# Substitutions at the interface of a nanobody and a rhamnosyltransferase

The starting design is a 117-residue nanobody (VHH) modelled against a helical surface of its target, a rhamnosyltransferase from Alphaproteobacteria. All structures and binding effects described here are computed rather than measured.

Target sequence: MPKRRKAGSERGRIALWHSLAHIEFVAIDLALDMAGRFGGEMSREFIDDFLNVAADEALHFALIERHLATMGSHYGALPAHGGLWDAASETRHDVAARLAVVPMVLEARGLDVTPGTRDRVKALGDARGAVILQRILDDEIRHVRYGANHFDAEAKRRNAAPAILWKTLVSRHFHGVVKPPFNDSARSAAGLSREFYAALV

Starting design: QVQLQESGGGLVQPGGSLRLSCAASGFTSDIVAMRWYRQAPGEEREFVAFILWILGITNYADSVKGRFTISRDNGKNTLYLQMNSLKPEDTAVYFCVAKGFDNSNSWGQGTQVTVSS

Here is the predicted structure of the unmutated complex.
Amino acid sequence: MPKRRKAGSERGRIALWHSLAHIEFVAIDLALDMAGRFGGEMSREFIDDFLNVAADEALHFALIERHLATMGSHYGALPAHGGLWDAASETRHDVAARLAVVPMVLEARGLDVTPGTRDRVKALGDARGAVILQRILDDEIRHVRYGANHFDAEAKRRNAAPAILWKTLVSRHFHGVVKPPFNDSARSAAGLSREFYAALV
Amino acid sequence: QVQLQESGGGLVQPGGSLRLSCAASGFTSDIVAMRWYRQAPGEEREFVAFILWILGITNYADSVKGRFTISRDNGKNTLYLQMNSLKPEDTAVYFCVAKGFDNSNSWGQGTQVTVSS
Repeated sequence: MPKRRKAGSERGRIALWHSLAHIEFVAIDLALDMAGRFGGEMSREFIDDFLNVAADEALHFALIERHLATMGSHYGALPAHGGLWDAASETRHDVAARLAVVPMVLEARGLDVTPGTRDRVKALGDARGAVILQRILDDEIRHVRYGANHFDAEAKRRNAAPAILWKTLVSRHFHGVVKPPFNDSARSAAGLSREFYAALV
Repeated sequence: QVQLQESGGGLVQPGGSLRLSCAASGFTSDIVAMRWYRQAPGEEREFVAFILWILGITNYADSVKGRFTISRDNGKNTLYLQMNSLKPEDTAVYFCVAKGFDNSNSWGQGTQVTVSS
């Protein structure tokens, strides 16, 4: 059997875990920016929640970097501030827009895709990687819940229907696509009901 | 289980400086992040400063930015708070808090800082 098949499979594995490390590394900065930029106008609970997010993302990054080391690799890419920070820049002036896009679109997409990635990684014999992805999934549910809870409170303060406000802010500020398949059970567990996202197709 | 002991509090005049220490013991390899909180008499606890334990990235309350610096010494499992340009409103009991791998929070007993002329 060819050596190139094994090398290509290992190269593909390393590329996956590098991309996951990068996502988690940038997520640290996004959580700290949420707490620092909007903490003064929100609540003590808001600051605590998003500092907890930053700590969880740092733990995820550390787990992924350690896993890369077992594959003879390491996170060596510089942080990319462009794409993910573009979403942050677009929402820098409005906490409701930031909550709608960062935790409620970007983190929530993680709920949709992470279970499949976990199952594929496990089927390929990477049980340790599957455990890491399960921890990331469990923490992401909590992170989306923080975002949804604070968004609902802010919508109430504005006398706005949360799902309507959310759709308006996502349409205005998120330049990607919110698309199926959705993880309805995890989104429901996070307090992100289908009323938010079902009509965006 | 992480155990925390604060020290370095005391009485200082306005404009003065203090350095608080928080020594961590027990299962210190589980520490993910650490914080300083403070509580004045009759008030709720308030956030002061935060550090990611491994990466060293920090965050501060607006009221202390530019005056306080959080840092750590991983070799000694010790968290620091350098407090400069102290004001009477900085008077409080200061607590360190450790967030663990299991999402638990461990609190120290606190150290009193009093800023008075």

Numbering is sequential along each chain and follows no antibody scheme. The binder's CDR2 covers a nonpolar patch, with F50, L52, I57 and N59 lying over target L32, L51, A55 and A58. In CDR1, V32 rests on target A55 and R35 hydrogen-bonds to target N52. CDR3 reaches target D56, L59 and R135. The framework also takes part, with Y37, E44, R45 and F47 meeting the target between R44 and L51.

Each variant is built on and compared with the working design, the best one so far.

## 1. V32->I/L52->H

Binder V32 and L52 both rest on target A55, and L52 also meets A58. As a result of V32->I/L52->H, predicted affinity decreases sharply. The variant has no reliable pose. A larger residue and a polar ring may fit poorly over these alanines, but their effects cannot be separated. Neither is kept.

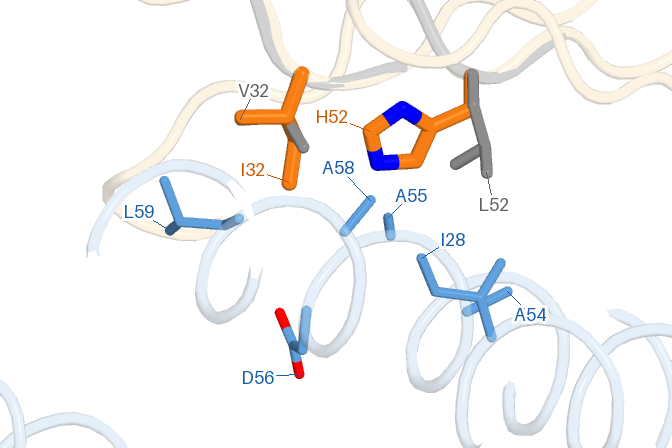
V32->I/L52->H laid onto the earlier design's pose near target A55 and A58, with old side chains gray, new ones orange and target residues blue. Dashes in these pictures mark polar contacts in a single prediction; only those that persist from model to model count as bonds in the text.

## 2. F101->L/N103->Y

Binder F101 lies against target L59 and forms a backbone hydrogen bond with R135, while binder N103 grazes target D56, R135, D139 and R142. If F101->L/N103->Y is made, computed binding goes down steeply. No dependable complex emerges to show which substitution is responsible, and both are dropped.

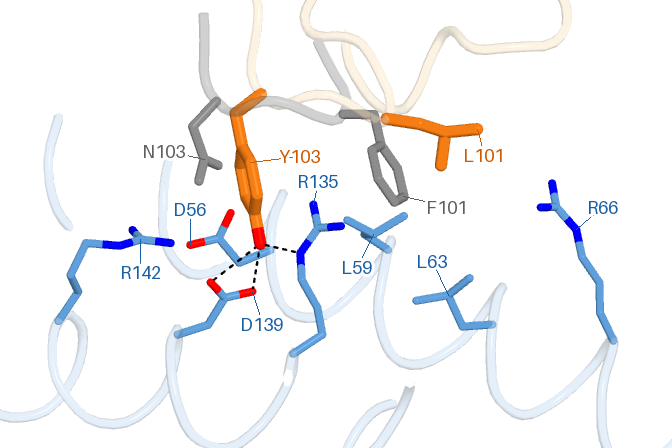
F101->L/N103->Y with target D56, L59, R135, D139 and R142.

## 3. N103->R

Binder N103, at the edge of that charged cluster, now changes alone. N103->R renders the binder far less potent in predicted binding and is discarded. Its placement is uncertain, but a long cation may be repelled by target R135 and R142 despite the nearby aspartates.

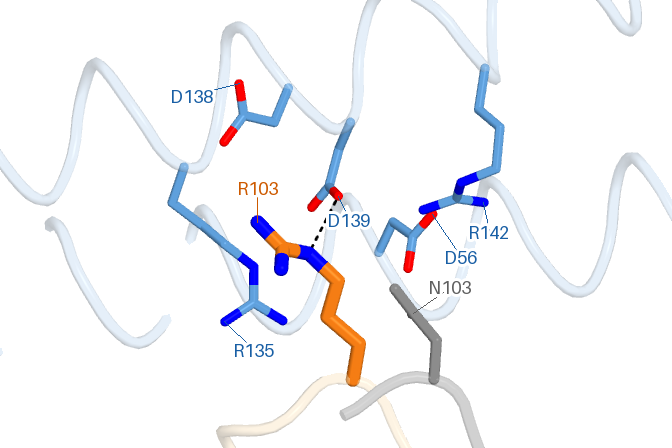
N103->R with target D56, R135, D139 and R142.

## 4. V32->E

This substitution puts a carboxylate where binder V32 meets target A55. With V32->E, modelled affinity falls greatly and no convincing pose remains. An acid plausibly pays to shed water against alanine and may also be repelled by target D56. Valine stays.

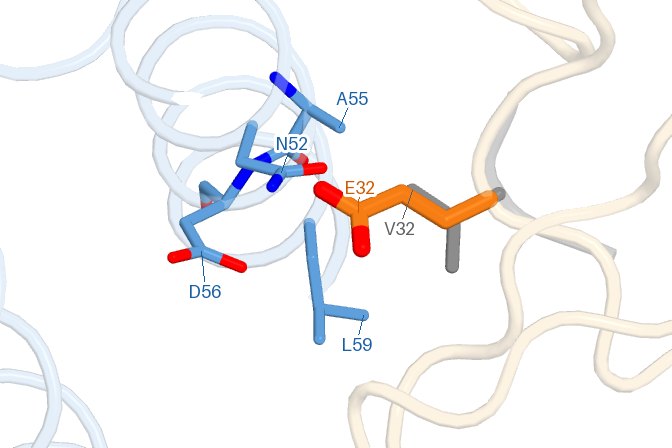
V32->E laid onto the earlier design's pose near target A55, D56 and L59.

## 5. R35->H/L52->Y

Binder R35 hydrogen-bonds to target N52, and binder L52 covers target A55 and A58. When R35->H/L52->Y is introduced, predicted binding goes down markedly. The complex is poorly defined. Histidine may be too short for the hydrogen bond, tyrosine may crowd the helix, or both. The working design is unchanged.

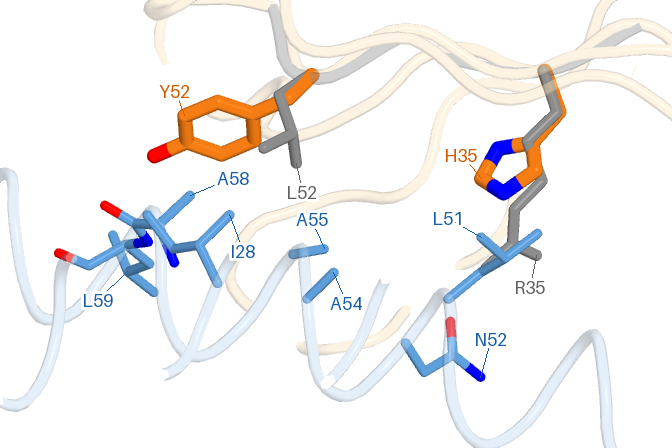
R35->H/L52->Y laid onto the earlier design's pose near target N52, A55 and A58.

## 6. L55->F

Binder L55, in CDR2, only brushes target I28 and A58. L55->F makes the design a weaker binder in the prediction, though the loss is smaller than those above. No trustworthy pose is available to explain why so light a contact matters. Leucine is retained.

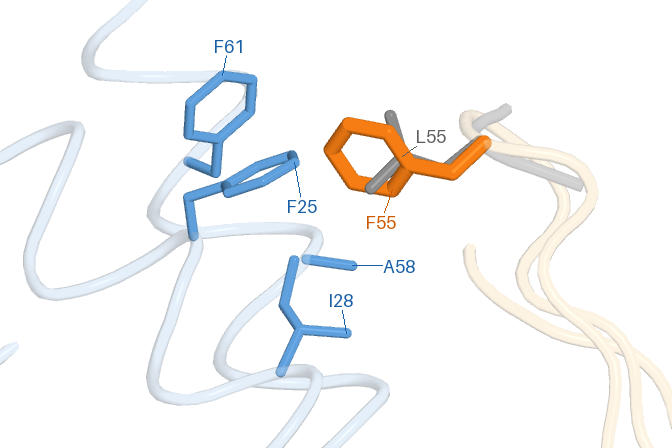
L55->F with target F25, I28, A58 and F61.

## 7. L52->G

Glycine removes the side chain that binder L52 lays over target A55 and A58. As a result of L52->G, computed affinity drops heavily. The binder cannot be placed with confidence, probably because it loses nonpolar contact or because CDR2 becomes more flexible. The substitution is not carried forward.

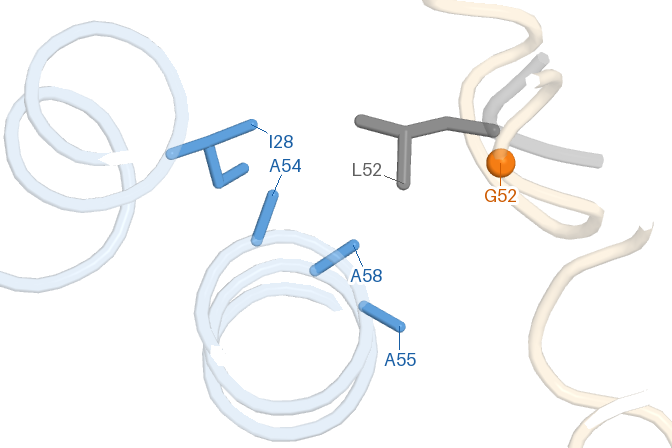
L52->G with target I28, A54, A55 and A58.

## 8. R35->P/F101->W

Binder R35 bonds to target N52, while binder F101 contacts target L59 and R135. If R35->P/F101->W is made, expected binding goes down sharply, leaving no reliable pose. Proline cannot supply arginine's hydrogen bond and may distort the strand, and tryptophan may be too bulky. Neither effect is isolated, and the pair is dropped.

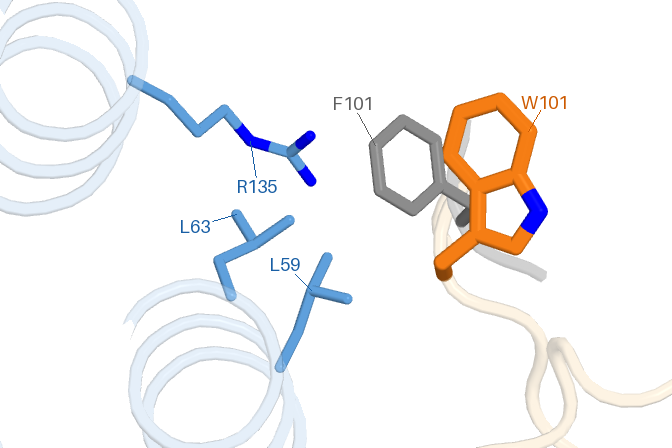
F101->W with target L59, L63 and R135.

## 9. V32->A

Alanine trims the branches with which binder V32 touches target A55. V32->A leaves the binder much less potent in modelled binding, with its position unresolved. Because alanine adds neither charge nor bulk, the loss suggests that valine's shape itself matters, for contact or for supporting the loop. The starting design remains the working design.

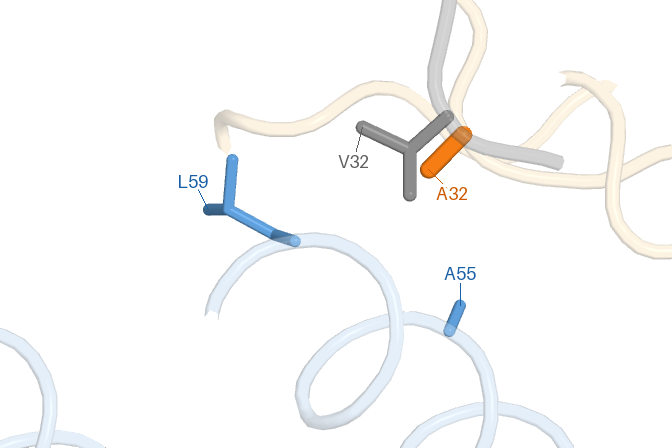
V32->A with target A55 and L59.

## 10. F101->T

A small, branched, polar residue replaces binder F101, which lies against target L59 and has a backbone hydrogen bond with R135. As a result of F101->T, predicted affinity increases greatly.

T101 keeps both interactions, so the contacts alone do not explain the gain. The ring is evidently unnecessary for reaching target L59, and threonine may fit with less crowding or favor a suitable CDR3 conformation. This variant becomes the working design.

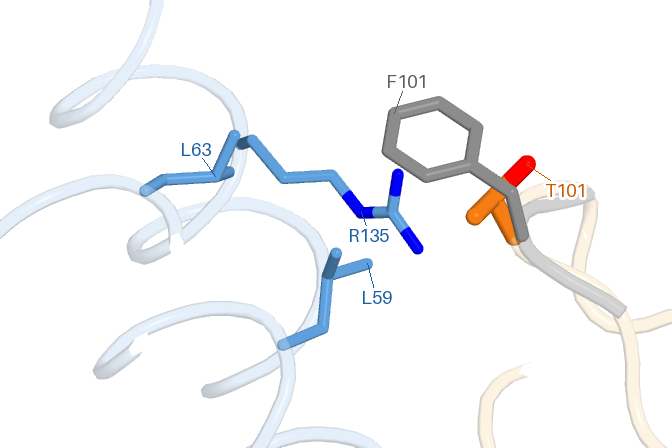
F101->T with target L59, L63 and R135.

## 11. V32->Q/F50->W

In the working design, binder V32 touches target A55 and L59, and binder F50 sits on target L32 and L51. When V32->Q/F50->W is made, computed binding goes down steeply and no credible complex results. Added polarity at one nonpolar contact or added bulk at the other could be responsible. Neither substitution is adopted.

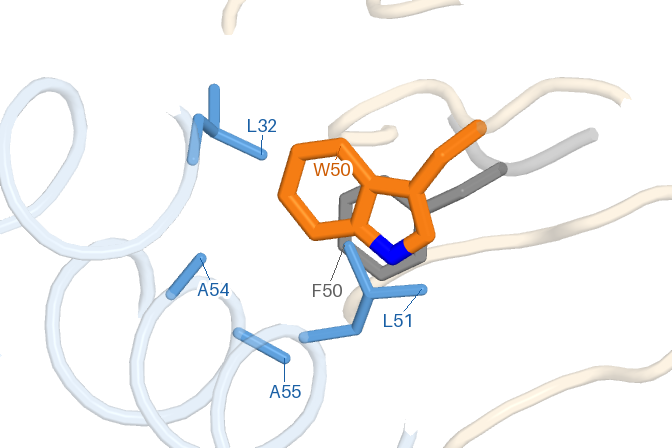
F50->W with target L32, L51, A54 and A55.

## 12. I57->R

Binder I57 now makes only glancing contact with target I28 and L32. I57->R renders the binder more potent in predicted binding.

R57 lies along target F25 and L32 and forms a salt bridge with D29. Arginine probably suits this spot because its aliphatic stem covers nonpolar surface while its charged tip reaches the adjacent acid. It joins T101 in the working design.

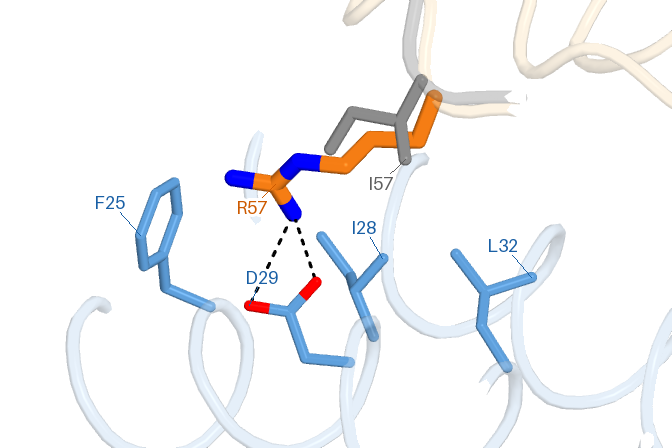
I57->R with target F25, I28, D29 and L32.

## 13. I54->R/K99->Y

Binder I54 skims target A62, while binder K99 rests on target A55 and forms a salt bridge with D56. With I54->R/K99->Y, modelled affinity increases.

Y99 spreads over target N52, A55 and D56, replacing the salt bridge with a hydrogen bond to D56. Binder R54 only grazes target A62 and E65. Elsewhere, binder N103 gains a hydrogen bond to target D56, and binder E44 recovers the salt bridge with target R44 seen at the start. Tyrosine's broader contact is a plausible contributor, but neither substitution is tested alone. Both are carried forward.

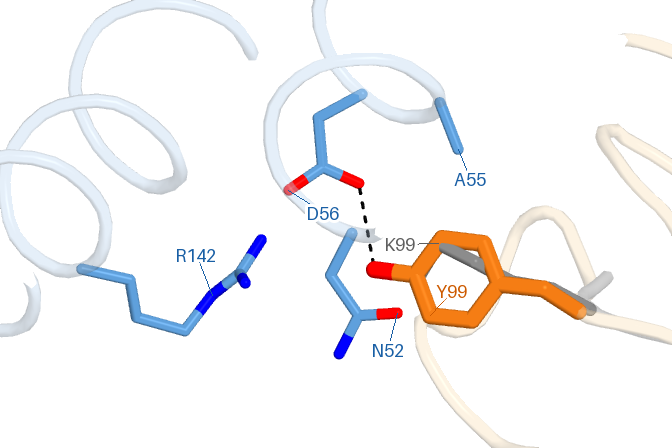
K99->Y with target N52, A55, D56 and R142.

## 14. N103->E

Binder N103 now hydrogen-bonds to target D56. If N103->E is made, predicted binding stays about where it was. E103 forms salt bridges with target R135 and R142 but also sits close to the acids D56 and D139, so attraction and repulsion may cancel. Binder R54 also gains a salt bridge with target E65. The working design keeps N103.

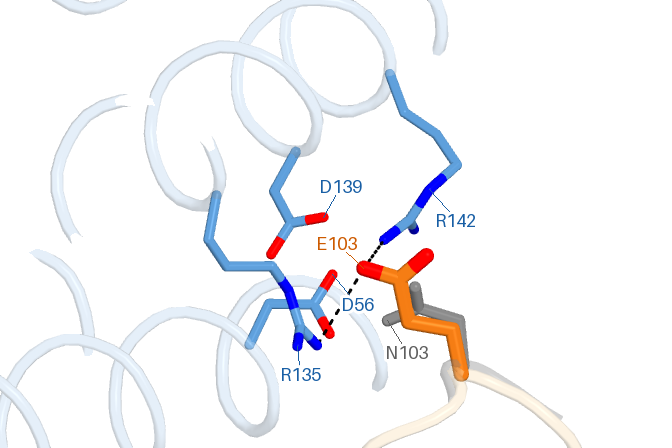
N103->E with target D56, R135, D139 and R142.

## 15. V32->Y/R35->H

These CDR1 substitutions alter the contact of binder V32 with target A55 and the hydrogen bond from binder R35 to target N52. V32->Y/R35->H renders the binder far less potent in computed binding. With no dependable pose, crowding by tyrosine and the shorter reach of histidine both remain possible causes. The pair is discarded.

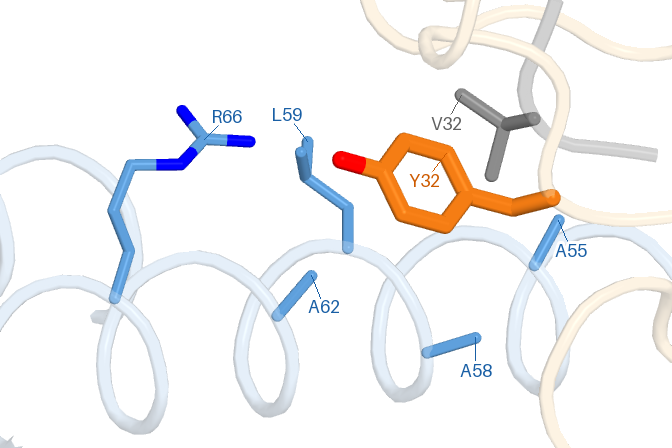
V32->Y with target A55, A58, L59 and A62.

## 16. L52->R

A long, charged side chain replaces binder L52 over target A55 and A58. As a result of L52->R, expected affinity decreases greatly, and the pose is uncertain. The alanines offer no partner for a charge. Together with the glycine result, this suggests a need for moderate nonpolar bulk, and leucine stays.

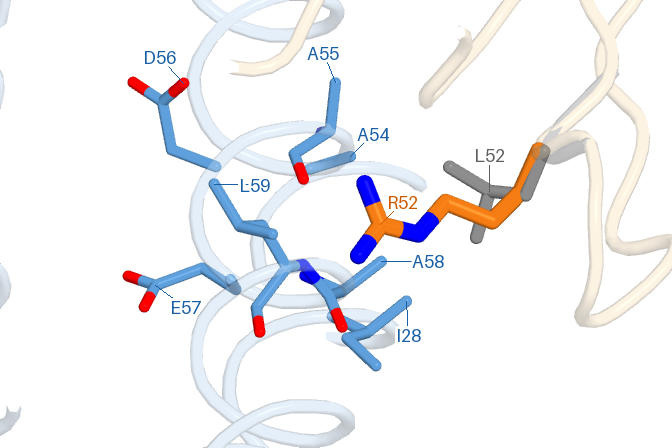
L52->R laid onto the earlier design's pose near target I28, A54, A55 and A58.

## 17. N103->Q

Glutamine lengthens the amide side chain through which binder N103 bonds to target D56. When N103->Q is made, modelled binding is essentially unchanged. Q103 hydrogen-bonds to target D56, D139 and R142, and binder R54 pairs with target E65. The added bonds may only repay the cost of displacing water and ordering a longer side chain. Asparagine is retained.

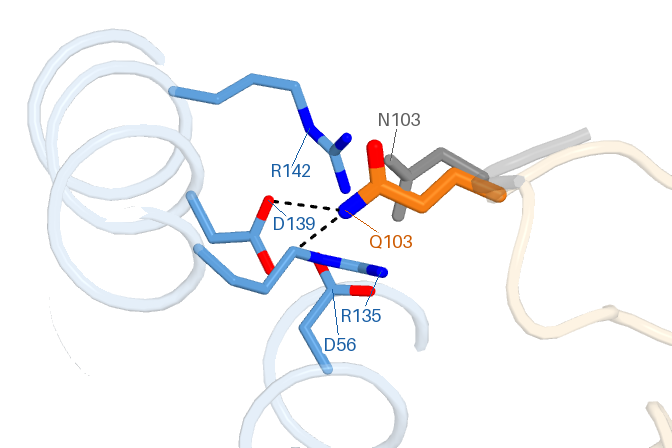
N103->Q with target D56, R135, D139 and R142.

## 18. V32->R/T101->D

Binder V32 rests on target A55, and binder T101 contacts target L59 and R135. V32->R/T101->D makes the binder less potent in predicted binding.

R32 forms a salt bridge with target D56 and touches L59, but approaches the like charge of R135. Binder D101 keeps the backbone bond with target R135 and loses the contact with L59. Binder N103 loses its bond to target D56, while binder R54 gains a salt bridge with target E65. Repulsion and lost contacts may outweigh the new ion pairs, though the cost cannot be assigned to either substitution. Neither is kept.

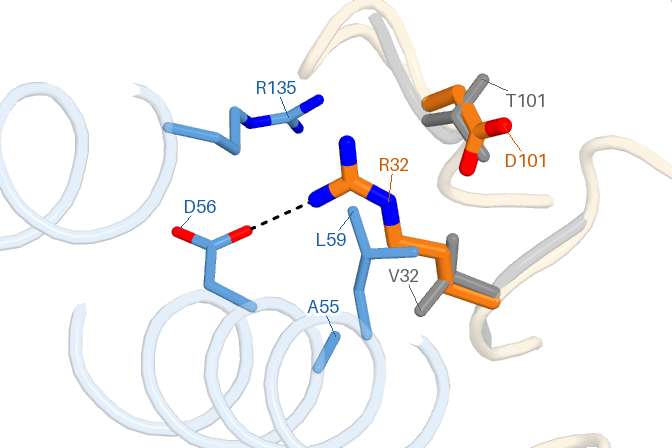
V32->R/T101->D with target A55, D56, L59 and R135.

## The final design and what the target favors

The best design is variant 13, which carries I54->R/I57->R/K99->Y/F101->T. It is predicted to bind far better than the starting design, and its interface is modelled with confidence.

Final design: QVQLQESGGGLVQPGGSLRLSCAASGFTSDIVAMRWYRQAPGEEREFVAFILWRLGRTNYADSVKGRFTISRDNGKNTLYLQMNSLKPEDTAVYFCVAYGTDNSNSWGQGTQVTVSS

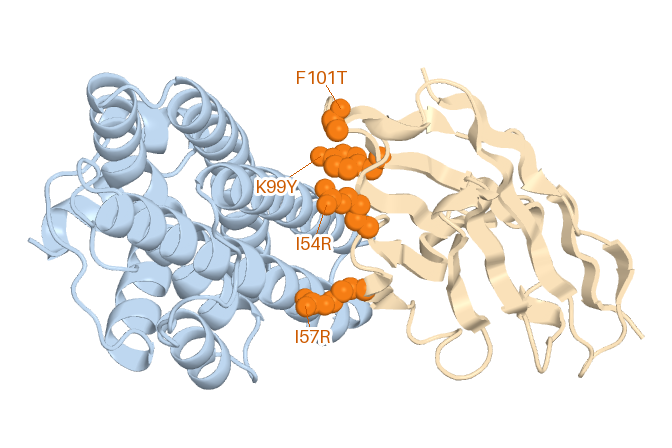
The whole final complex, with the target pale blue, the binder pale orange and the side chains that differ from the start as orange spheres.

The predictions favor a closely fitted nonpolar center. Binder V32 and L52 cover target A55 and A58, while binder F47 and F50 cover target L32, I47 and L51. Valine at 32 and leucine at 52 are best preserved, since shrinking either or giving it a charge is costly even as a single substitution.

Around this center, binder R35, Y37 and E44 make polar contacts with target N52, D48 and R44, respectively, and binder N59 bonds to the backbone of target L32. None is varied alone, so their individual importance is unknown.

The clearest predicted gains come from a compact threonine at binder position 101, beside target L59, and from arginine at binder position 57, which combines nonpolar contact with a salt bridge to target D29. Tyrosine at binder position 99, covering the helix and bonding to target D56, is favored in combination with binder R54.

Near the mixed charges of target D56, R135, D139 and R142, asparagine, glutamine and glutamate serve about equally at binder position 103, so extra polar contacts there bring no clear predicted benefit. The predictions favor avoiding arginine at that position, phenylalanine at binder position 55, and charge or lost bulk over the target's central alanines.